# Design review: a nanobody against an Actinomycetes DUF3107 domain-containing protein

Target sequence: MEVKIGVSESSRELVVNSAQSPAEVEALVSTAFAGKDGVLSLEDEKGRKFLIQTAKVSYVEIGPSDPRKVGFATT

Starting nanobody, numbered sequentially along the chain: QLQLVESGGGLVQAGGSMRLSCAASGFEDILVVGWHRQAPGKQRELVAKIYGGETLDDDSVKGRFTISRDNTKNTVYLQMNSLKVEDTAVYYCAALGFEDGVFRMYWGQGTQVTVSS

The two are predicted to dock like this:
Amino acid sequence: MEVKIGVSESSRELVVNSAQSPAEVEALVSTAFAGKDGVLSLEDEKGRKFLIQTAKVSYVEIGPSDPRKVGFATT
Amino acid sequence: QLQLVESGGGLVQAGGSMRLSCAASGFEDILVVGWHRQAPGKQRELVAKIYGGETLDDDSVKGRFTISRDNTKNTVYLQMNSLKVEDTAVYYCAALGFEDGVFRMYWGQGTQVTVSS
Repeated sequence: MEVKIGVSESSRELVVNSAQSPAEVEALVSTAFAGKDGVLSLEDEKGRKFLIQTAKVSYVEIGPSDPRKVGFATT
Repeated sequence: QLQLVESGGGLVQAGGSMRLSCAASGFEDILVVGWHRQAPGKQRELVAKIYGGETLDDDSVKGRFTISRDNTKNTVYLQMNSLKVEDTAVYYCAALGFEDGVFRMYWGQGTQVTVSS
């Protein structure tokens, strides 16, 4: 699913296609903003890492989960 | 319609103390609240933050500054002791909110702290 990140010093929006669920990404962002390093680190589906200083983040928009991933984990 | 309002800044002599206040209104789901500062010609830097009762501070202010939160008034404080001239900056309150799948950073207008020798 898509995670969109607005950066306060740029008009550019970062888009990360995450393999994690929306709930997992929510927890990861919360932890990054609470942490001492001040860095949000997201990984896309291909293993690429995106590092953004939390002080420079304006917003993080978490997209909907992919419904096709639900069918194998229902029980 | 989140609002952050800082107060308590001003002029203080080196070695002195000062307490900043950040009154937060409209925040139902505040995750992280903190203080940042920006000195002239420098980038904004983290000073201290509080998350769920746990606090973190930057090494440059460790042992001198204390962040705290009054849960009954939704107000965050920064107690600054043993102030140095290099602490001179505009101090900003910041909060991370979460609504409808979106985290947003909210910033106050800032309060000036000037430390004179």

None of these binders has been made or assayed; all structures and binding effects are computed predictions.

## CDR3 along the target's strand

The binder with F103W should bind far less avidly than the template, meaning the best design so far, which here is the starting nanobody. In CDR3, Phe103 lies against target Glu26, Val29, Val60 and Ile62, and its backbone hydrogen-bonds to that of Val60. The mutant cannot be placed reliably on the target. The larger indole may not fit where helix meets strand, and Phe103 stays.

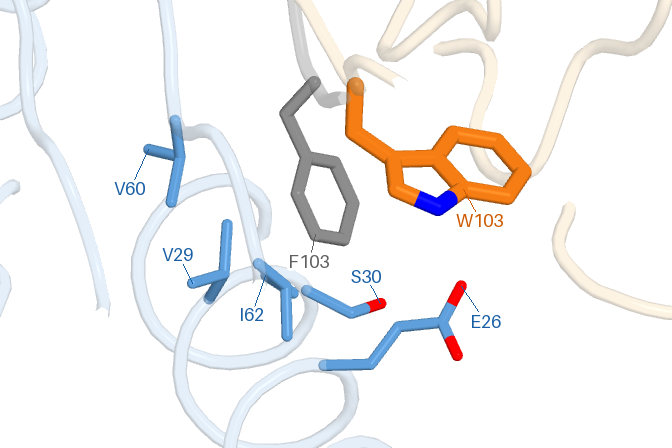
F103W beside target Glu26, Val29, Val60 and Ile62, with the old side chain in gray, the new one in orange and target residues in blue. Here and below, any dashes link polar atoms that lie close in one sampled model; the text follows the consensus of the predictions, so the two can differ.

Predicted binding after R104Y is weaker. Binder Arg104 rests on Tyr59 in the target's strand, and so does the new tyrosine, so the contacts alone do not explain the loss. Arginine's flexible, positively charged side chain may suit the aromatic ring better, and it is retained.

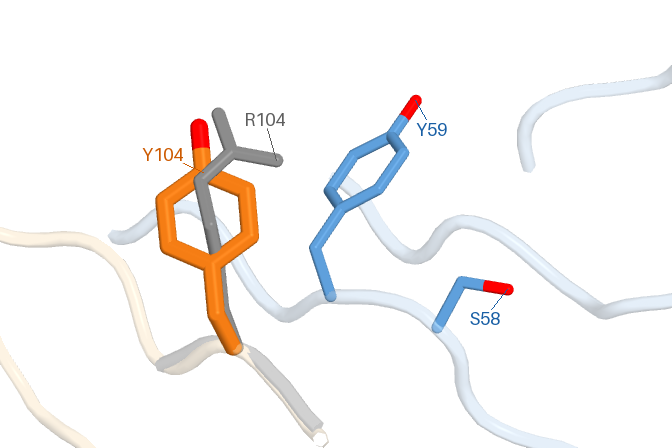
R104Y beside target Ser58 and Tyr59.

## The target's helix and the loop after it

With K49V, the binder is expected to hold the target less firmly. Lys49 in CDR2 touches target Ala34 and hydrogen-bonds to the backbone of Phe33 and Gly35, where the helix ends. Valine keeps only the Ala34 contact. Exposed carbonyls at a helix end are natural partners for lysine's amino group, which probably explains the preference. The template is unchanged.

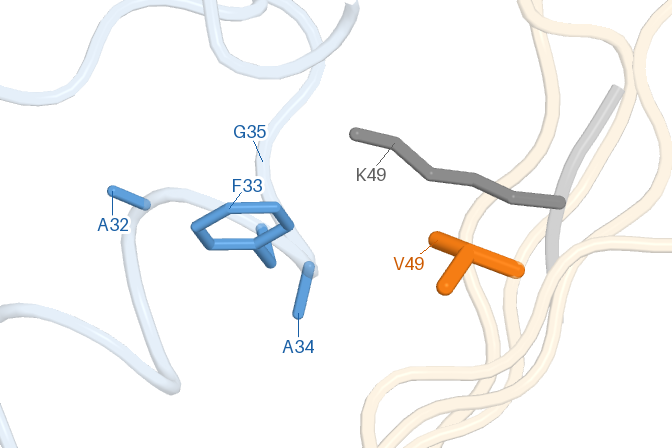
K49V beside target Phe33, Ala34 and Gly35.

For F98A/F103V, the predicted effect on binding is about neutral. In CDR3, Ala98 only grazes target Glu26, against which Phe98 rested. Val103 keeps the backbone bond to target Val60 but gives up the ring's packing, and binder Met105 loses its backbone bond to target Ser58.

CDR1 may compensate: its Leu31 now meets target Glu26 and its Val32 meets target Ser30, although its Asp29 comes near the like charge of Glu26. The two rings can therefore be given up together, but without benefit, and the mutant is not adopted.

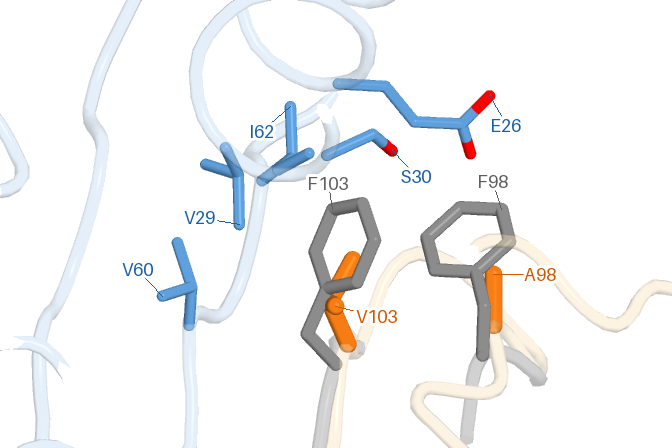
F98A/F103V beside target Glu26, Val29, Ser30, Val60 and Ile62.

The binder is changed by L31V/D57Y, and the computed result is enhanced binding. In CDR1, Val31 settles against target Ser30, which Leu31 hardly reached, and binder Tyr51 also gains contact with Ser30. In CDR2, Tyr57 brushes target Lys36, whereas Asp57 had no lasting partner. Compact valine may seat the binder better on the helix, but either mutation could be responsible. Both enter the template.

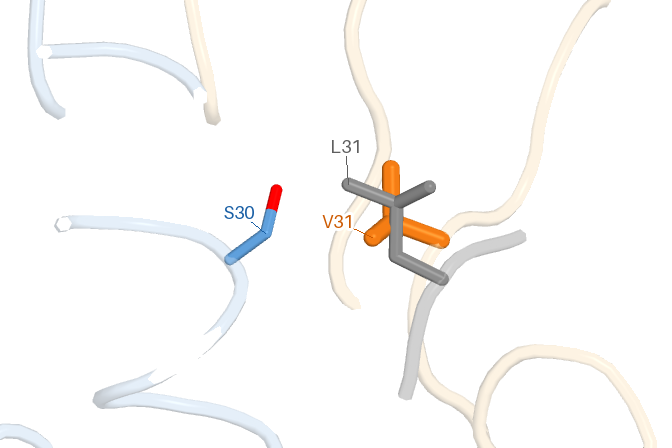
L31V beside target Ser30.

Compared with the new template, the binder carrying K49F shows a large loss of predicted affinity. Like valine, phenylalanine touches target Ala34 but cannot hydrogen-bond to the backbone of Phe33 and Gly35. Binder Arg104 also leaves target Tyr59. With both a small and a large hydrophobic residue falling short, lysine's polar tip appears to matter, and Lys49 stays.

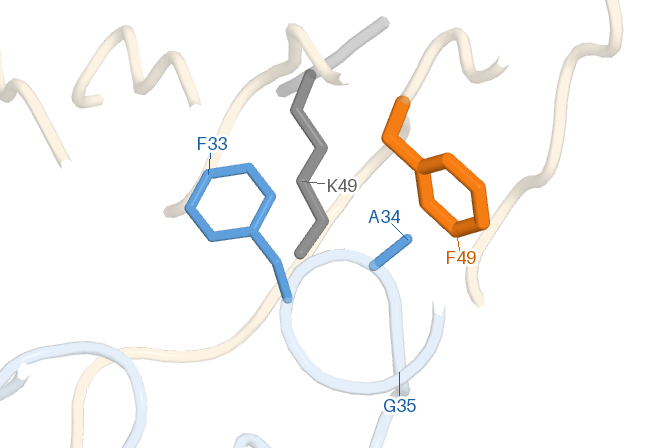
K49F beside target Phe33, Ala34 and Gly35.

## The strand pairing and its flanks

The binder with L56V/V102I should bind about as avidly as the template. Val56 in CDR2 preserves leucine's contact with target Lys36, and Ile102 in CDR3 preserves valine's contact with target Glu61. Binder Arg104 loses its contact with target Tyr59, at no evident net cost. Neither conservative mutation is carried forward.

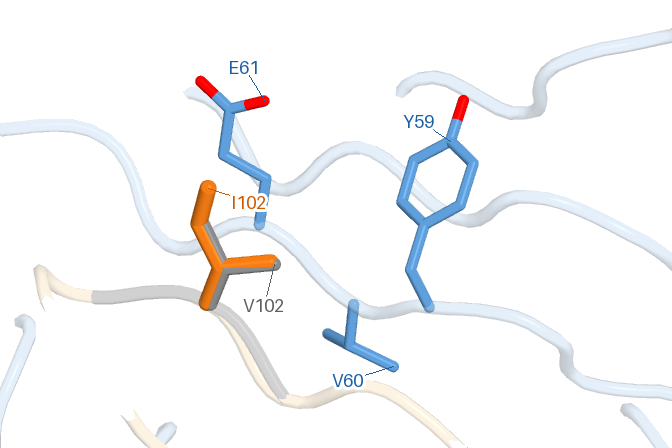
V102I, from L56V/V102I, beside target Tyr59, Val60 and Glu61.

Modelled binding after V102I alone is essentially the same. Either side chain lies against target Glu61, and both are beta-branched residues that suit an extended strand. The extra carbon seems to add nothing useful, so the template keeps Val102.

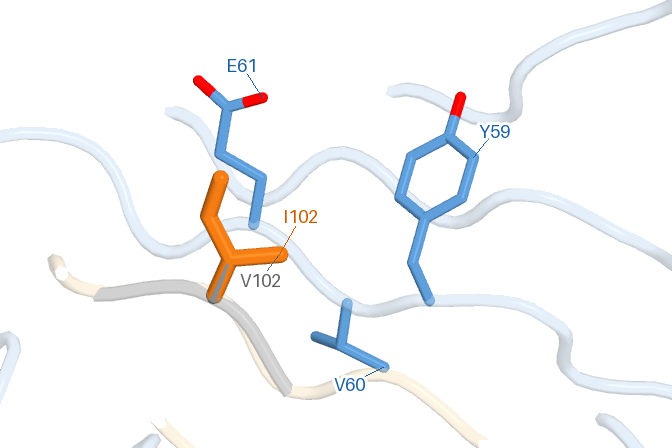
V102I beside target Tyr59, Val60 and Glu61.

With G101R/F103L, the binder is predicted to hold the target far less firmly. In the template, Gly101 and Phe103 form backbone hydrogen bonds with target Ile62 and Val60, pairing CDR3 with the strand. The mutant has no dependable bound arrangement and is dropped. Arginine may crowd the site or restrict a conformation open to glycine, but the leucine could also contribute.

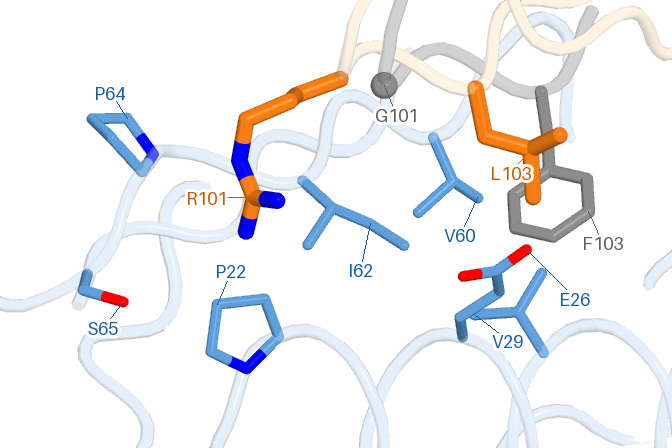
G101R/F103L beside target Glu26, Val29, Val60, Ile62 and Pro64.

## Around target Phe33 and Glu26

For K49Q/L96I, the prediction is strongly unfavorable. Both original residues engage target Phe33: Lys49 bonds to its backbone, and Leu96 in CDR3 sits against it. No trustworthy complex emerges for the mutant. Glutamine lacks lysine's charge and reach, while isoleucine branches closer to the backbone than leucine, and their effects cannot be separated here. Neither is kept.

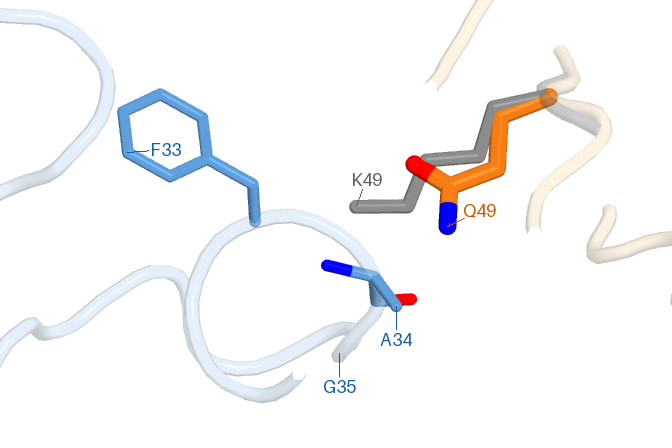
K49Q beside target Phe33, Ala34 and Gly35, with the mutant overlaid on the template's pose.

Changing the binder by F98R/R104L severely impairs computed binding. Arg98 replaces phenylalanine's packing against target Glu26 with a salt bridge, and Leu104 still meets target Tyr59, so the contacts offer no clear cause. An exposed salt bridge may scarcely repay the cost of shedding water, and removing Arg104 was already unfavorable in R104Y. The template stands.

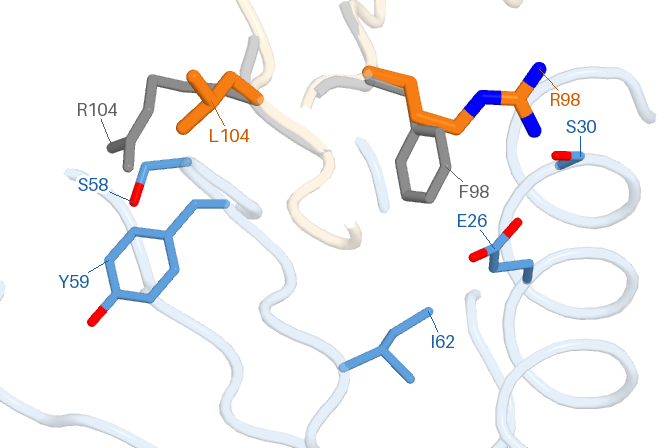
F98R/R104L beside target Glu26, Ser30, Ser58 and Tyr59.

Relative to the template, the binder carrying L56E/L96M shows a steep drop in expected affinity. Binder Leu56 normally leans on target Lys36, and Leu96 on target Phe33. Glutamate could in principle pair with that lysine, but the mutant's position on the target is too uncertain to tell. Either leucine may provide a nonpolar fit that its replacement lacks, and both remain.

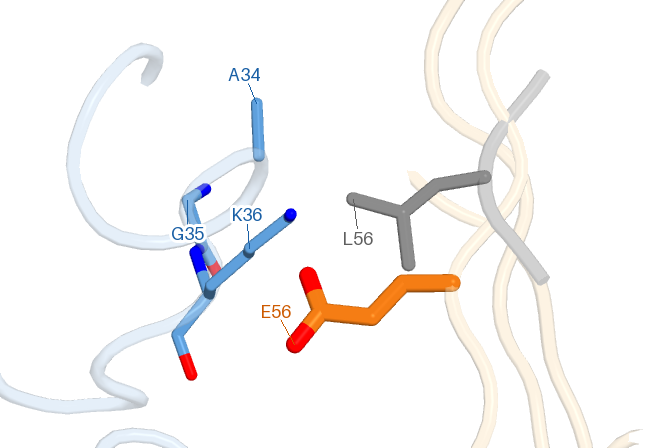
L56E beside target Ala34, Gly35 and Lys36.

The binder with Y57D/L96I should bind less avidly than the template. The restored Asp57 skims target Lys36 as tyrosine did, and Ile96 maintains contact with target Phe33, which binder Phe103 now also reaches. However, binder Tyr51 loses target Ser30 and Arg104 loses target Tyr59, suggesting a shift in seating. L96I has now appeared in two weaker mutants, though never alone. Tyr57 and Leu96 stay.

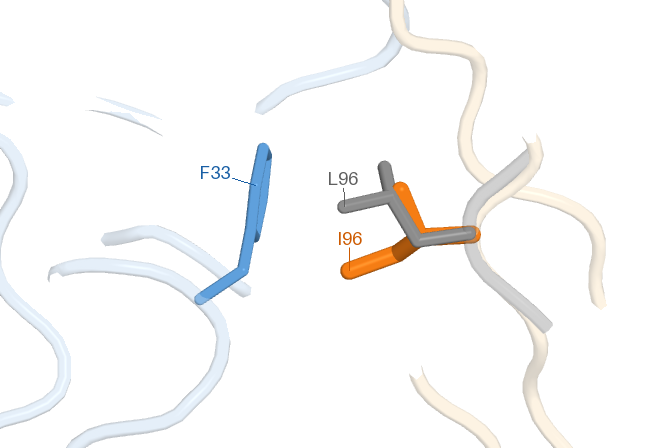
L96I beside target Phe33.

## Facing target Ser30 and Ala34

Predicted binding after Y51G/G97H is stronger. In CDR2, Tyr51 covered target Ser30 and Ala34, whereas Gly51 only just reaches Ala34. In CDR3, His97 has no consistent target contact, like the glycine before it. Binder Leu56 gains contact with target Gly35. Removing the ring may let CDR2 settle closer to the target's loop, or histidine may help shape CDR3. The pair joins the template.

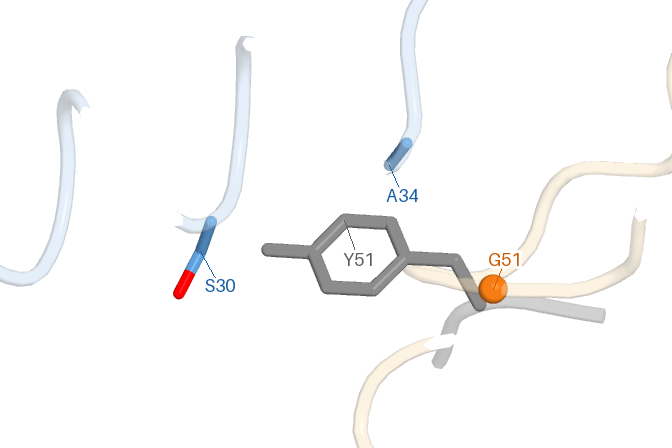
Y51G beside target Ser30 and Ala34.

With V31N, the binder is expected to hold the target much less firmly. Val31 fits against target Ser30, while asparagine makes only glancing contact. A polar amide is costly to shield from water unless it finds a hydrogen bond, and none to the target appears here. This single mutation suggests that nonpolar packing matters at this position even opposite a serine. Val31 is retained.

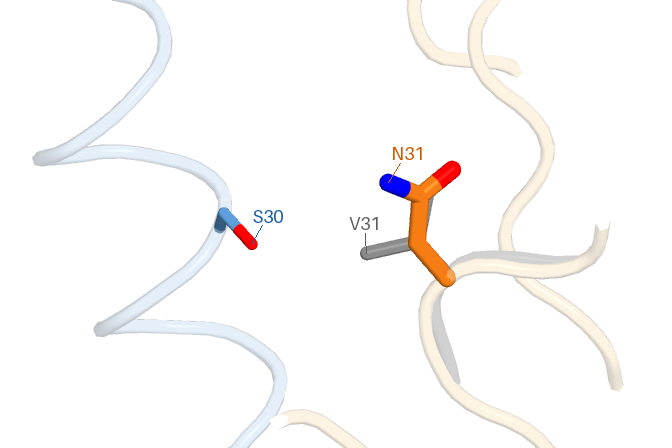
V31N beside target Ser30.

For G51F/F98L, the computed effect on binding is unfavorable. Phe51 restores close contact with target Ala34, but binder Leu56 loses target Gly35. Leu98 touches target Glu26 as phenylalanine did. This fits the idea that a ring at binder position 51 holds CDR2 away from the loop, though F98L may share the cost. The mutant is set aside.

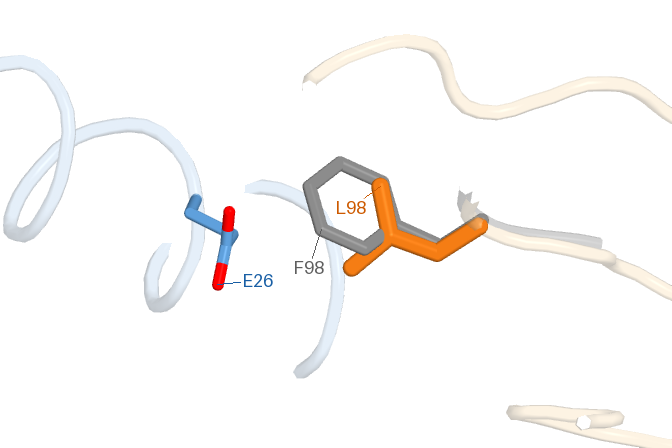
F98L beside target Glu26.

The binder is changed by E54N, and enhanced binding is predicted to follow. Glu54 in CDR2 had no stable target contact, whereas Asn54 hydrogen-bonds to the backbone of target Ala34. An amide can donate to a carbonyl, which a carboxylate cannot, and removing a negative charge near the helix's C-terminal end may also help. Asn54 enters the template.

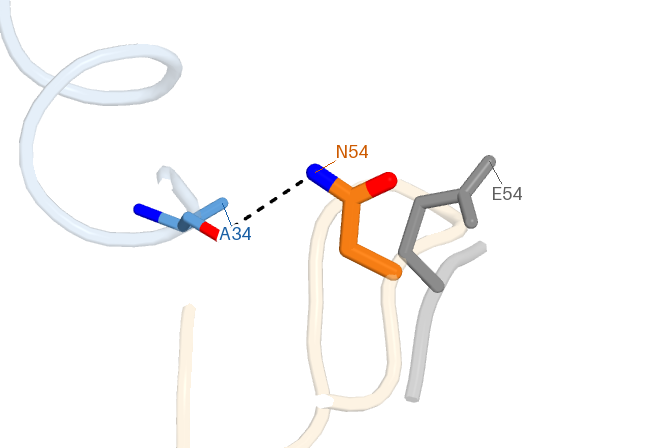
E54N beside target Ala34.

Against this template, the binder carrying G52I shows a loss of modelled affinity. Gly52 in CDR2 lightly touches target Ala34, while isoleucine lies against target Ser30. The new contact does not explain the loss; a branched side chain may strain a turn that favors glycine. Gly52 stays.

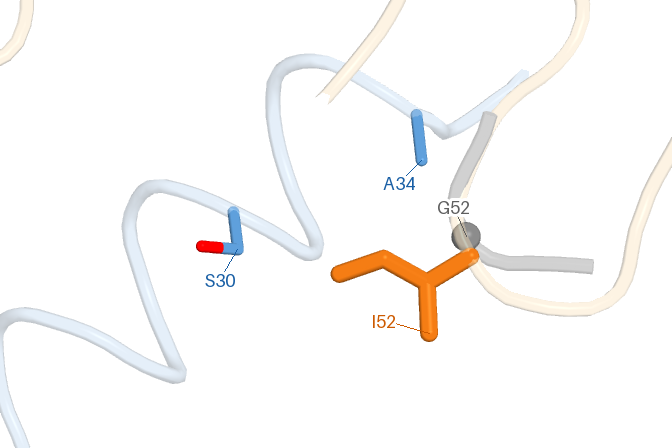
G52I beside target Ser30 and Ala34.

## Target Lys36, Phe33 and Ser58

The binder with L56V/M105W should bind far less avidly than the template. Val56 keeps target Lys36 but loses Gly35. In CDR3, Trp105 retains methionine's contact with target Phe33 and backbone bond to Ser58, and adds packing against Ser58. Binder Phe103 also gains target Ser30.

L56V was tolerated alongside V102I, which casts suspicion on the bulky tryptophan. That earlier template had no contact between Leu56 and target Gly35 to lose, however, so the cause remains open. Neither mutation is adopted.

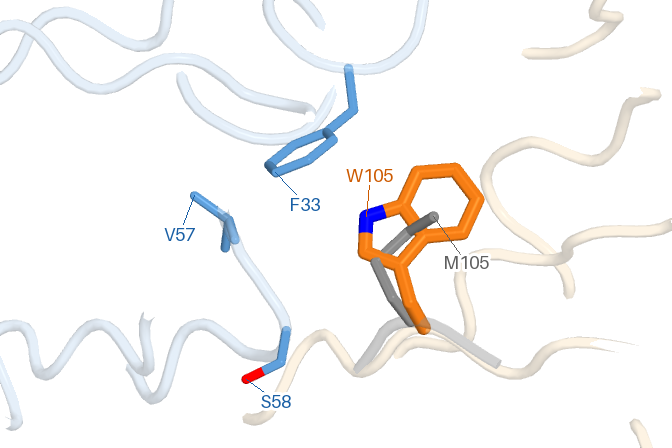
M105W beside target Phe33, Val57 and Ser58.

## The whole interface

The best design carries L31V/Y51G/E54N/D57Y/G97H. It is predicted to bind far better than the starting nanobody, and its interface is modelled with confidence.

Final sequence: QLQLVESGGGLVQAGGSMRLSCAASGFEDIVVVGWHRQAPGKQRELVAKIGGGNTLYDDSVKGRFTISRDNTKNTVYLQMNSLKVEDTAVYYCAALHFEDGVFRMYWGQGTQVTVSS

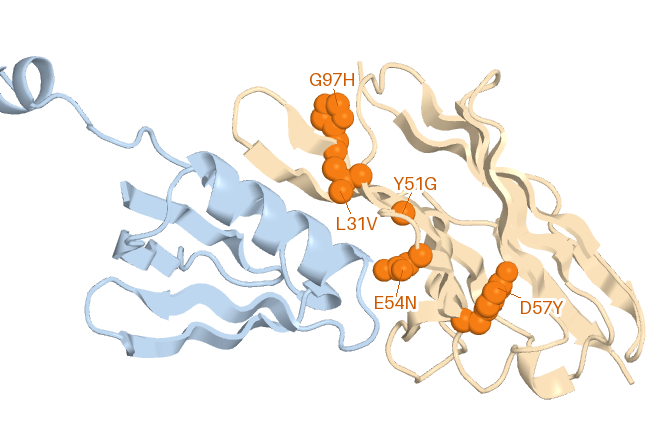
The final complex, with the target in pale blue, the binder in pale orange and the side chains that differ from the start as orange spheres.

Along the target's strand, the predictions favor an extended CDR3 whose Gly101, Phe103 and Met105 form backbone bonds with target Ile62, Val60 and Ser58. Binder position 102 accepts valine or isoleucine, and arginine is the preferred residue tried at 104, facing target Tyr59. Binder Phe98 and Phe103 cover target Glu26, although alanine and valine together can stand in for them.

On the helix, the predictions favor nonpolar binder side chains of modest size: Val31 against target Ser30, and Val32, Leu96 and Met105 around target Phe33. At the helix end they favor hydrogen-bond donors, binder Lys49 and Asn54, with Leu56 lying along target Gly35 and Lys36. Glycine suits binder position 52 and probably 51. The separate contributions of binder Tyr57 and His97 are unresolved.

The predictions argue against hydrophobic replacements for Lys49, asparagine at binder position 31, isoleucine at 52, tryptophan at 103 and tyrosine at 104. On the evidence of paired mutations only, they also discourage replacing Leu96 or Gly101 and enlarging Met105. An extra contact, even a salt bridge, is not enough on its own to improve predicted binding to this target.